The target is an ArpU family transcriptional regulator from Bacillales: MMALELDKGEQLELFPSASKEDIQEAKKRLNQYHKCQAVIAEFERRGLETLSIQQSAVYDQLKNRALDLSSAINLIIDVEVKEIIKYRYVEGNKHAVTVDHFAEMMDDRTVERKLQKGIESVAESLKIMTVK

The starting binder is a nanobody of 117 residues: QVQLAESGGGLVQPGGSLRLSCSASGGTFEIFAMGWYRQAPGKQRELVASILWVLGDLTNYADSVKGRFTISRDNVEKRVYLEMNNLKPEDTAVYYCNALDVRSDYWGQGTQVTVSS

Backbone model:
Amino acid sequence: MMALELDKGEQLELFPSASKEDIQEAKKRLNQYHKCQAVIAEFERRGLETLSIQQSAVYDQLKNRALDLSSAINLIIDVEVKEIIKYRYVEGNKHAVTVDHFAEMMDDRTVERKLQKGIESVAESLKIMTVK
Amino acid sequence: QVQLAESGGGLVQPGGSLRLSCSASGGTFEIFAMGWYRQAPGKQRELVASILWVLGDLTNYADSVKGRFTISRDNVEKRVYLEMNNLKPEDTAVYYCNALDVRSDYWGQGTQVTVSS
């Protein structure tokens, strides 16, 4: 009787994992997401036809990158992780405020761990979106 | 108002290198993108390189400078650089710094780059 053995290496090649650099980049984008949305909203409020050529090019780039990031956030599977990420980065609350907000339901270390898991999930989703 | 100061232009031989610098000062709104444009006599102003940092750093280059020119910014966000390598006579132009905030775009006075033997 032969034991069945799984080839762990082949599964990793089909679904690339996020590197440390990917995670650091995802965190950088998450930290800037709220400000990015404010810039987009201000361009739209002023009217797209009033933008200079340089401003219009930036607007288009920001819209596309913001859509990708919001999609990556929506793809977070764990509901608690997703809610913590949204509170921190979509609503634009600072780290300490976020930890205190969720501390009623879980300890500070658990909030920090779930934040890190959320950043990792976003990094992996962004990497998949750029494959091909 | 935002004031932009370019430096680093000059005369260089073909194949040489130059480093342009642009510093921003003044203004009340955060600058979130900067770039370099150039204009040769009788030609229209064209993009050389740009960098945007509102959602991670994103760089753009004109096809004619890809692989030869590199745009970068310092950690403080008040200065950008253009490293120009393997310069060719066709790179001869006045180079202008450009910056953007939510209200306007701003332009420097320009710095001359001349590539000639």

The site is mostly helical. Target Cys36, Val39, Phe43, Val58 and Leu62 offer nonpolar surface, accompanied by glutamines and the positively charged Lys28, Arg29, Lys35, Arg46 and Arg65. The nanobody meets it with all three CDR loops and some framework. Numbering is sequential along each chain and follows no antibody scheme.

Nothing here is measured: structures and effects on binding are all computed. Each design alters the parent, the best binder so far. Mutated residues belong to the binder, and the residues they touch belong to the target.

Problem: In CDR2, Leu52 rests against target Val58 and Leu62. Does leucine 52 to valine leave predicted binding unchanged?

Solution: No, it goes up, and this design becomes the parent. Valine keeps only the Val58 contact, suggesting that a compact side chain fits better here.

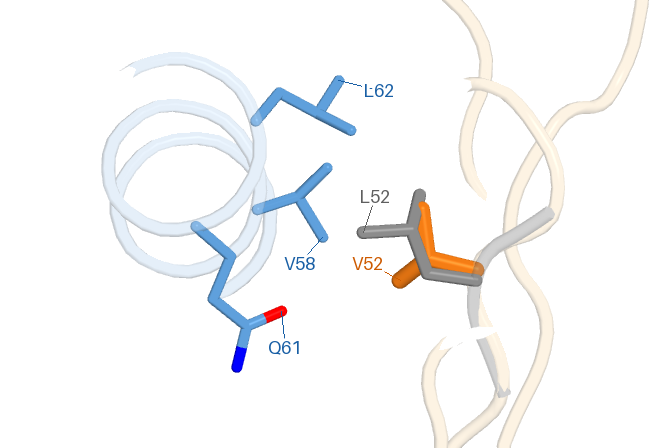
Leucine 52 to valine, with the old side chain gray, the new one orange, and target Val58, Gln61 and Leu62 blue. Dashes in these pictures mark polar contacts in a single prediction; the text goes by what most predictions agree on, which may be fewer bonds.

Problem: Gly56 makes a backbone hydrogen bond to target Gln32, and Arg103 lies against the like-charged Arg46. Assume glycine 56 to arginine and arginine 103 to asparagine are introduced. Is binding predicted to drop?

Solution: Yes, sharply, and the parent stays. No reliable binding arrangement emerges. Arg56 may crowd a positively charged patch, but neither mutation is tested alone.

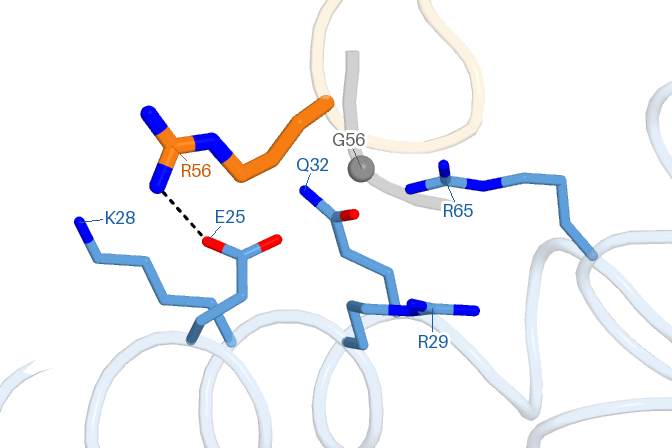
Glycine 56 to arginine beside target Lys28, Arg29, Gln32 and Arg65.

Problem: In CDR1, Ala33 only grazes target Val58. With alanine 33 to lysine, would the binder be expected to hold more firmly?

Solution: No, far less firmly. Lys33 hydrogen-bonds to target Gln54, but binder Tyr37 and Trp107 lose that residue, and Asn60 loses its bond to Gln61. The long, charged side chain seems to displace the framework.

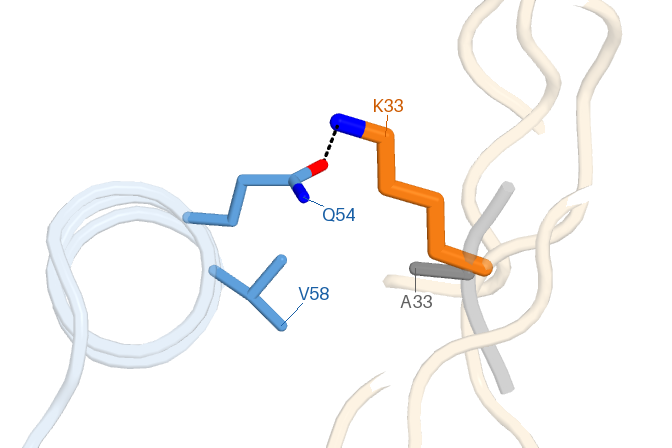
Alanine 33 to lysine near target Gln54 and Val58.

Problem: Phe32 covers target Val39, Phe43 and Val58, Asp57 forms a salt bridge with Lys28, and Ser104 brushes Gln55. Pick the word for predicted binding after phenylalanine 32 to lysine, aspartate 57 to glutamate and serine 104 to asparagine: stronger or weaker?

Solution: Much weaker, with no dependable placement of the binder. Putting a charge against nonpolar surface is a plausible cause, though the mutations are not separated.

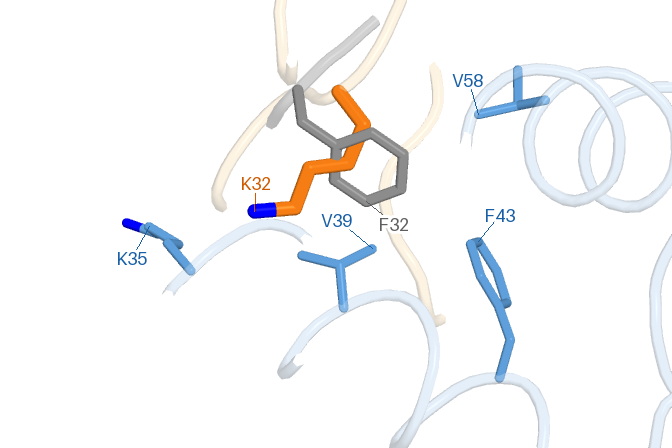
Phenylalanine 32 to lysine among target Lys35, Val39, Phe43 and Val58.

Problem: In CDR3, Asp101 has a backbone hydrogen bond to target Gln55, and Arg103 touches Arg46. Might aspartate 101 to isoleucine with arginine 103 to glutamine weaken predicted binding?

Solution: Yes, greatly. Ile101 keeps its bond, Gln103 bonds to target Arg46, and neighbouring residues add hydrogen bonds, while binder Glu30 loses its salt bridge to Lys35. These contacts do not explain so large a fall.

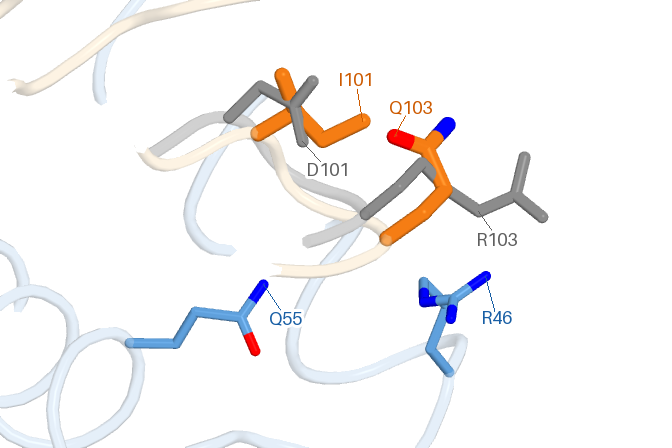
Arginine 103 to glutamine and aspartate 101 to isoleucine near target Arg46 and Gln55.

Problem: Trp53 has a backbone hydrogen bond to target Gln32, and Leu58 leans on Gln61 and Arg65. Do tryptophan 53 to phenylalanine and leucine 58 to isoleucine leave modelled binding unchanged?

Solution: No, it goes down. Both positions keep their partners and binder Leu55 gains a backbone bond to Gln32, so the contacts offer no clear reason.

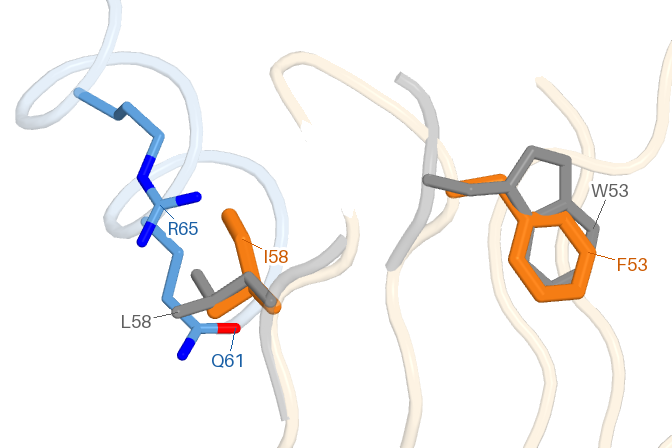
Leucine 58 to isoleucine and tryptophan 53 to phenylalanine, with target Gln61 and Arg65.

Problem: Assume aspartate 101 to serine is introduced, at the position with a backbone bond to target Gln55. Is binding predicted to drop?

Solution: No, it is predicted to stay about level, and the parent is kept. The bond survives, presumably because it needs no particular side chain. Binder Glu30 again loses its salt bridge to Lys35, so that loss alone seems to cost little.

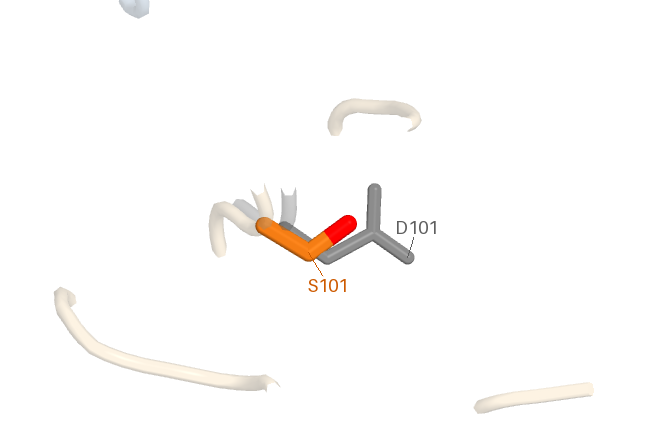
Aspartate 101 to serine, with no target residue near enough to draw.

Problem: Val54 touches target Cys36 and Leu62, while Leu55 sits among Arg29, Gln32, Tyr33, Cys36, Arg65 and Ala66. With valine 54 to leucine and leucine 55 to isoleucine, would the modelled hold be firmer?

Solution: Yes, firmer, and both mutations enter the parent. Leu54 additionally reaches target Lys35 and Val39. Ile55 trades Gln32 and Tyr33 for Leu69 and retains a backbone bond to Arg65. Together they probably fill the nonpolar surface better.

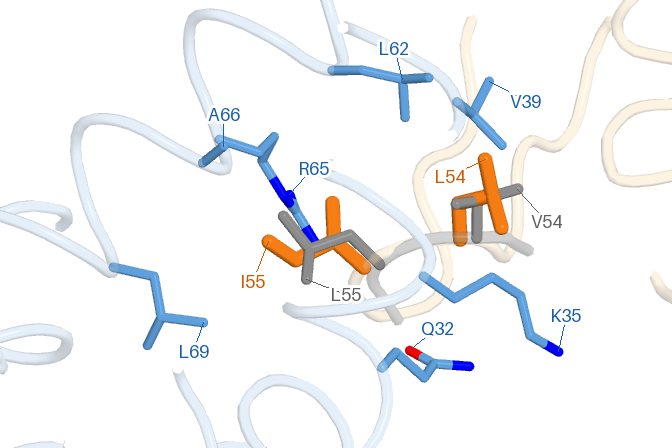
Leucine 55 to isoleucine and valine 54 to leucine among target Lys35, Val39, Leu62, Arg65 and Leu69.

Problem: Val52 contacts target Val58. Which word fits predicted binding after valine 52 to tyrosine: stronger or weaker?

Solution: Weaker. Tyrosine keeps target Val58 and adds Gln61, yet like leucine it trails valine. Space here appears limited, and extra contact need not mean a better fit.

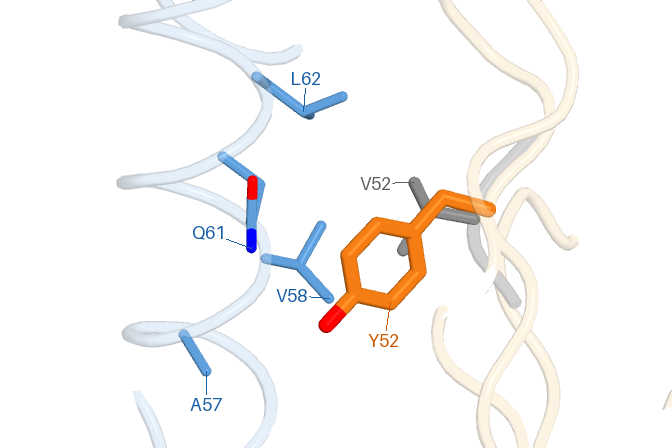
Valine 52 to tyrosine beside target Ala57, Val58, Gln61 and Leu62.

Problem: Gly56 has its backbone bond to target Gln32, and Asp57 pairs with Lys28. Could you say whether glycine 56 to alanine with aspartate 57 to glutamate weakens predicted binding?

Solution: Yes, it does. Ala56 keeps the bond and touches target Arg29, but Glu57 finds no lasting partner. The lost salt bridge or the loss of glycine's backbone freedom could be responsible.

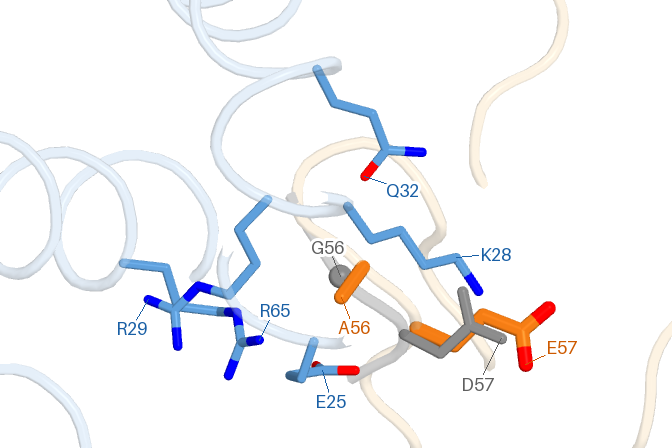
Glycine 56 to alanine and aspartate 57 to glutamate near target Lys28, Arg29 and Gln32.

Problem: Ile55 nestles among target Arg29, Cys36, Arg65, Ala66 and Leu69. Does isoleucine 55 to methionine leave computed binding unchanged?

Solution: Yes, roughly, so isoleucine stays. Methionine exchanges target Arg29 and Ala66 for Tyr33 and a backbone bond to Gln32. A flexible nonpolar chain apparently finds an equivalent fit.

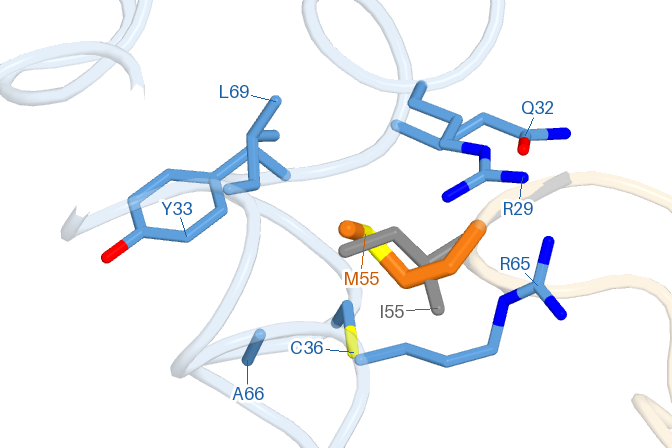
Isoleucine 55 to methionine among target Gln32, Tyr33, Cys36, Arg65 and Leu69.

Problem: Ile55 occupies that same pocket, Asp57 pairs with target Lys28, and Asp101 bonds to Gln55. Assume isoleucine 55 to tyrosine, aspartate 57 to glutamate and aspartate 101 to methionine are introduced. Is binding predicted to drop?

Solution: Yes, steeply, and the complex cannot be modelled with confidence. Tyrosine may be too bulky for the pocket, though the other mutations could contribute.

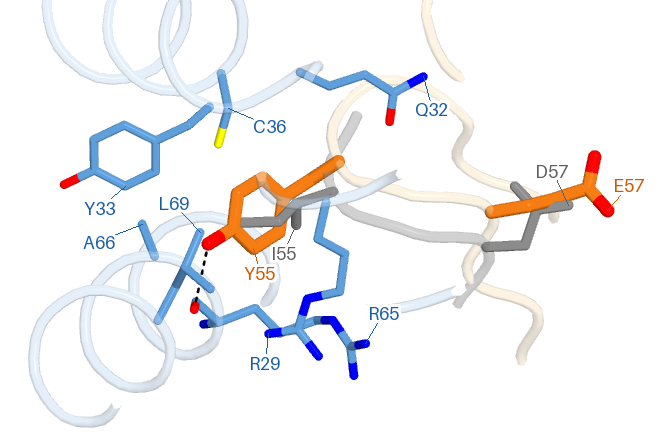
Isoleucine 55 to tyrosine and aspartate 57 to glutamate near target Arg29, Tyr33, Cys36 and Arg65.

Problem: Glu30 forms a salt bridge with target Lys35, and Gly56 bonds to Gln32. With glutamate 30 to tyrosine and glycine 56 to tyrosine, would the predicted grip be firmer?

Solution: No, far looser. Tyr30 has no consistent partner. Tyr56 lies against target Lys28, Arg29 and Gln32 and bonds to the Lys28 backbone, but binder Trp53 loses its Gln32 bond and Ile55 shifts toward Leu62. The ring at 56 may push CDR2 out of place.

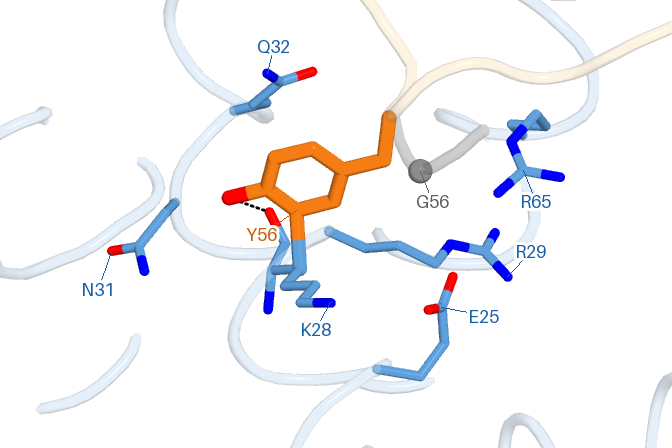
Glycine 56 to tyrosine beside target Lys28, Arg29 and Gln32.

Problem: Ile55 fills the pocket by target Cys36 and Arg65, and Asp57 pairs with Lys28. Choose a word for predicted binding after isoleucine 55 to threonine and aspartate 57 to serine: stronger or weaker?

Solution: Neither; it is about equal, and the parent stands. Thr55 gives up most of the packing but hydrogen-bonds to target Gln32 and Arg65, while Ser57 bonds to Lys28. Polar contacts may offset the lost nonpolar ones.

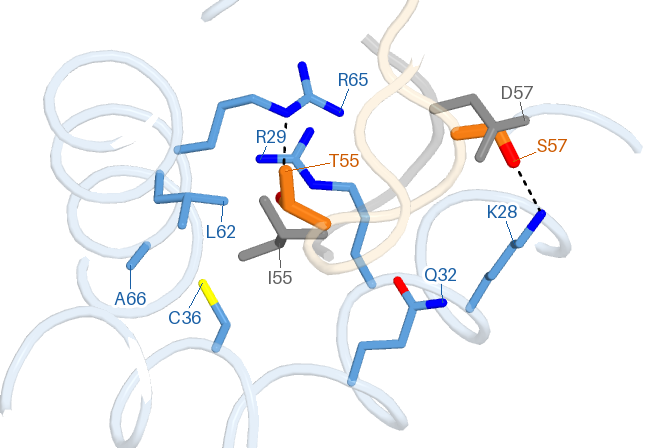
Isoleucine 55 to threonine and aspartate 57 to serine near target Lys28, Gln32 and Arg65.

Problem: In CDR3, Leu100 lies against target Gln54, Gln55 and Val58. Might leucine 100 to lysine make a weaker binder in the prediction?

Solution: Yes, much weaker. Lysine keeps target Gln54 and Val58 but loses Gln55, and binder Ile55 slips away from Arg29, Cys36 and Ala66. A charge is probably costly to bury here and may shift the whole interface.

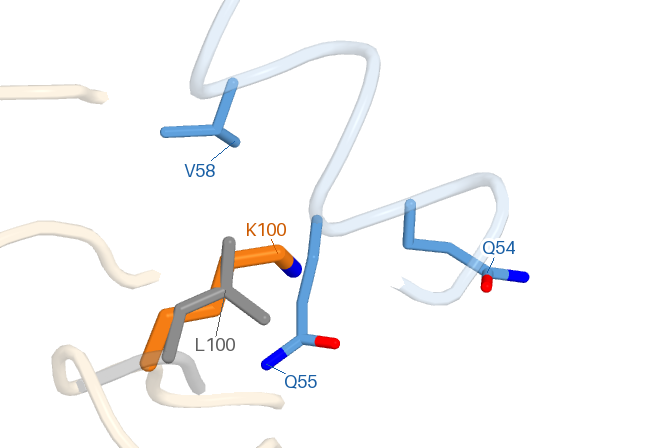
Leucine 100 to lysine against target Gln54, Gln55 and Val58.

Problem: Asp57 pairs with target Lys28, Leu58 touches Gln61 and Arg65, and Asp105 skims Ser52, Gln54 and Gln55. Do aspartate 57 to glutamate, leucine 58 to isoleucine and aspartate 105 to serine leave predicted binding unchanged?

Solution: No, it goes up, and this design becomes the parent. Glu57 makes a backbone bond to target Arg65 in place of the salt bridge, Ile58 keeps its partners, and Ser105 hydrogen-bonds to Gln54, although binder Ile55 loses Ala66 and Leu69. The new bonds may help, but no single mutation can take the credit.

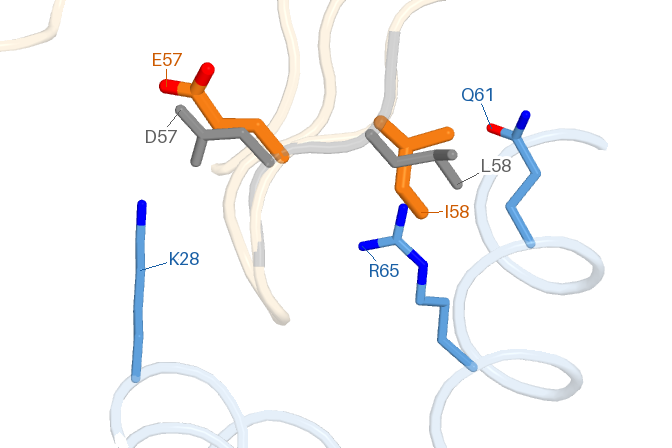
Leucine 58 to isoleucine and aspartate 57 to glutamate near target Lys28, Gln61 and Arg65.

Problem: Ala33 just reaches target Val58, and Val102 rests on Glu42 and Phe43. Assume alanine 33 to asparagine and valine 102 to alanine are introduced. Is binding predicted to drop?

Solution: Yes, it is. Asn33 presses on target Val58, while Ala102 moves to Val39 and makes a backbone bond to Arg46. Binder Asp101 and Ser105 lose their hydrogen bonds, suggesting that CDR3 sits less well.

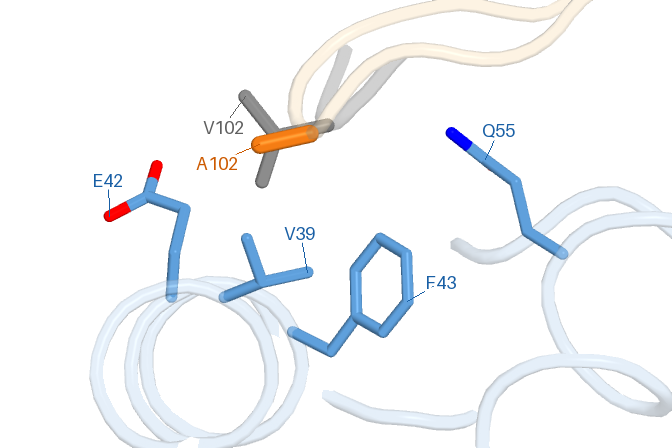
Valine 102 to alanine among target Val39, Glu42, Phe43 and Gln55.

Problem: Trp53 and Asp101 make backbone bonds to target Gln32 and Gln55 respectively, and Leu100 touches Gln54, Gln55 and Val58. With tryptophan 53 to arginine, leucine 100 to aspartate and aspartate 101 to threonine, would the binder be expected to hold more firmly?

Solution: No, far less firmly, and no trustworthy complex emerges. A charge at 100 is again a suspect, though the other mutations may share the blame.

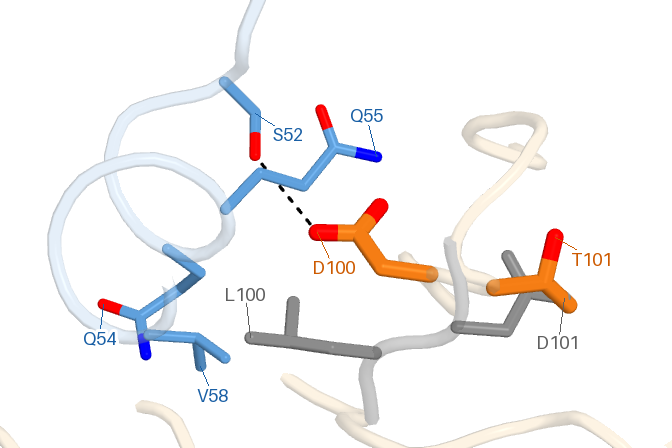
Leucine 100 to aspartate and aspartate 101 to threonine near target Ser52, Gln54, Gln55 and Val58.

The best design carries Val52, Leu54, Ile55, Glu57, Ile58 and Ser105. It has a confidently modelled interface and is predicted to bind far better than the start: QVQLAESGGGLVQPGGSLRLSCSASGGTFEIFAMGWYRQAPGKQRELVASIVWLIGEITNYADSVKGRFTISRDNVEKRVYLEMNNLKPEDTAVYYCNALDVRSSYWGQGTQVTVSS

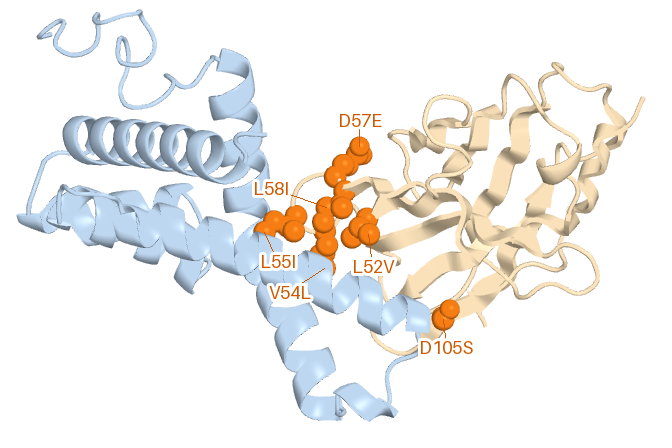
The final complex, with the target pale blue, the binder pale orange and the side chains that differ from the start as orange spheres.

The predictions favor a nonpolar centre in which binder Phe32, Val52, Leu54 and Leu100 cover target Cys36, Val39, Phe43, Val58 and Leu62. In CDR2 they prefer compact valine at 52, and leucine at 54 together with isoleucine at 55. Position 55 also accepts methionine, or threonine when paired with Ser57.

Around this centre, the favored design has backbone hydrogen bonds from binder Trp53 and Gly56 to target Gln32, and from Ile55 and Glu57 to Arg65. Framework Tyr37, Asn60 and Trp107 stay against target Gln54 and Gln61. Binder Glu57, Ile58 and the small, polar Ser105 are favored as a set, while the salt bridges to target Lys28 and Lys35 appear dispensable.

The predictions argue against charge at binder position 100, lysine at 33 and bulk at 52. Less certainly, because the evidence comes from combined mutations, they also discourage lysine at 32, tyrosine at 55, and replacing Trp53, Gly56 or Arg103.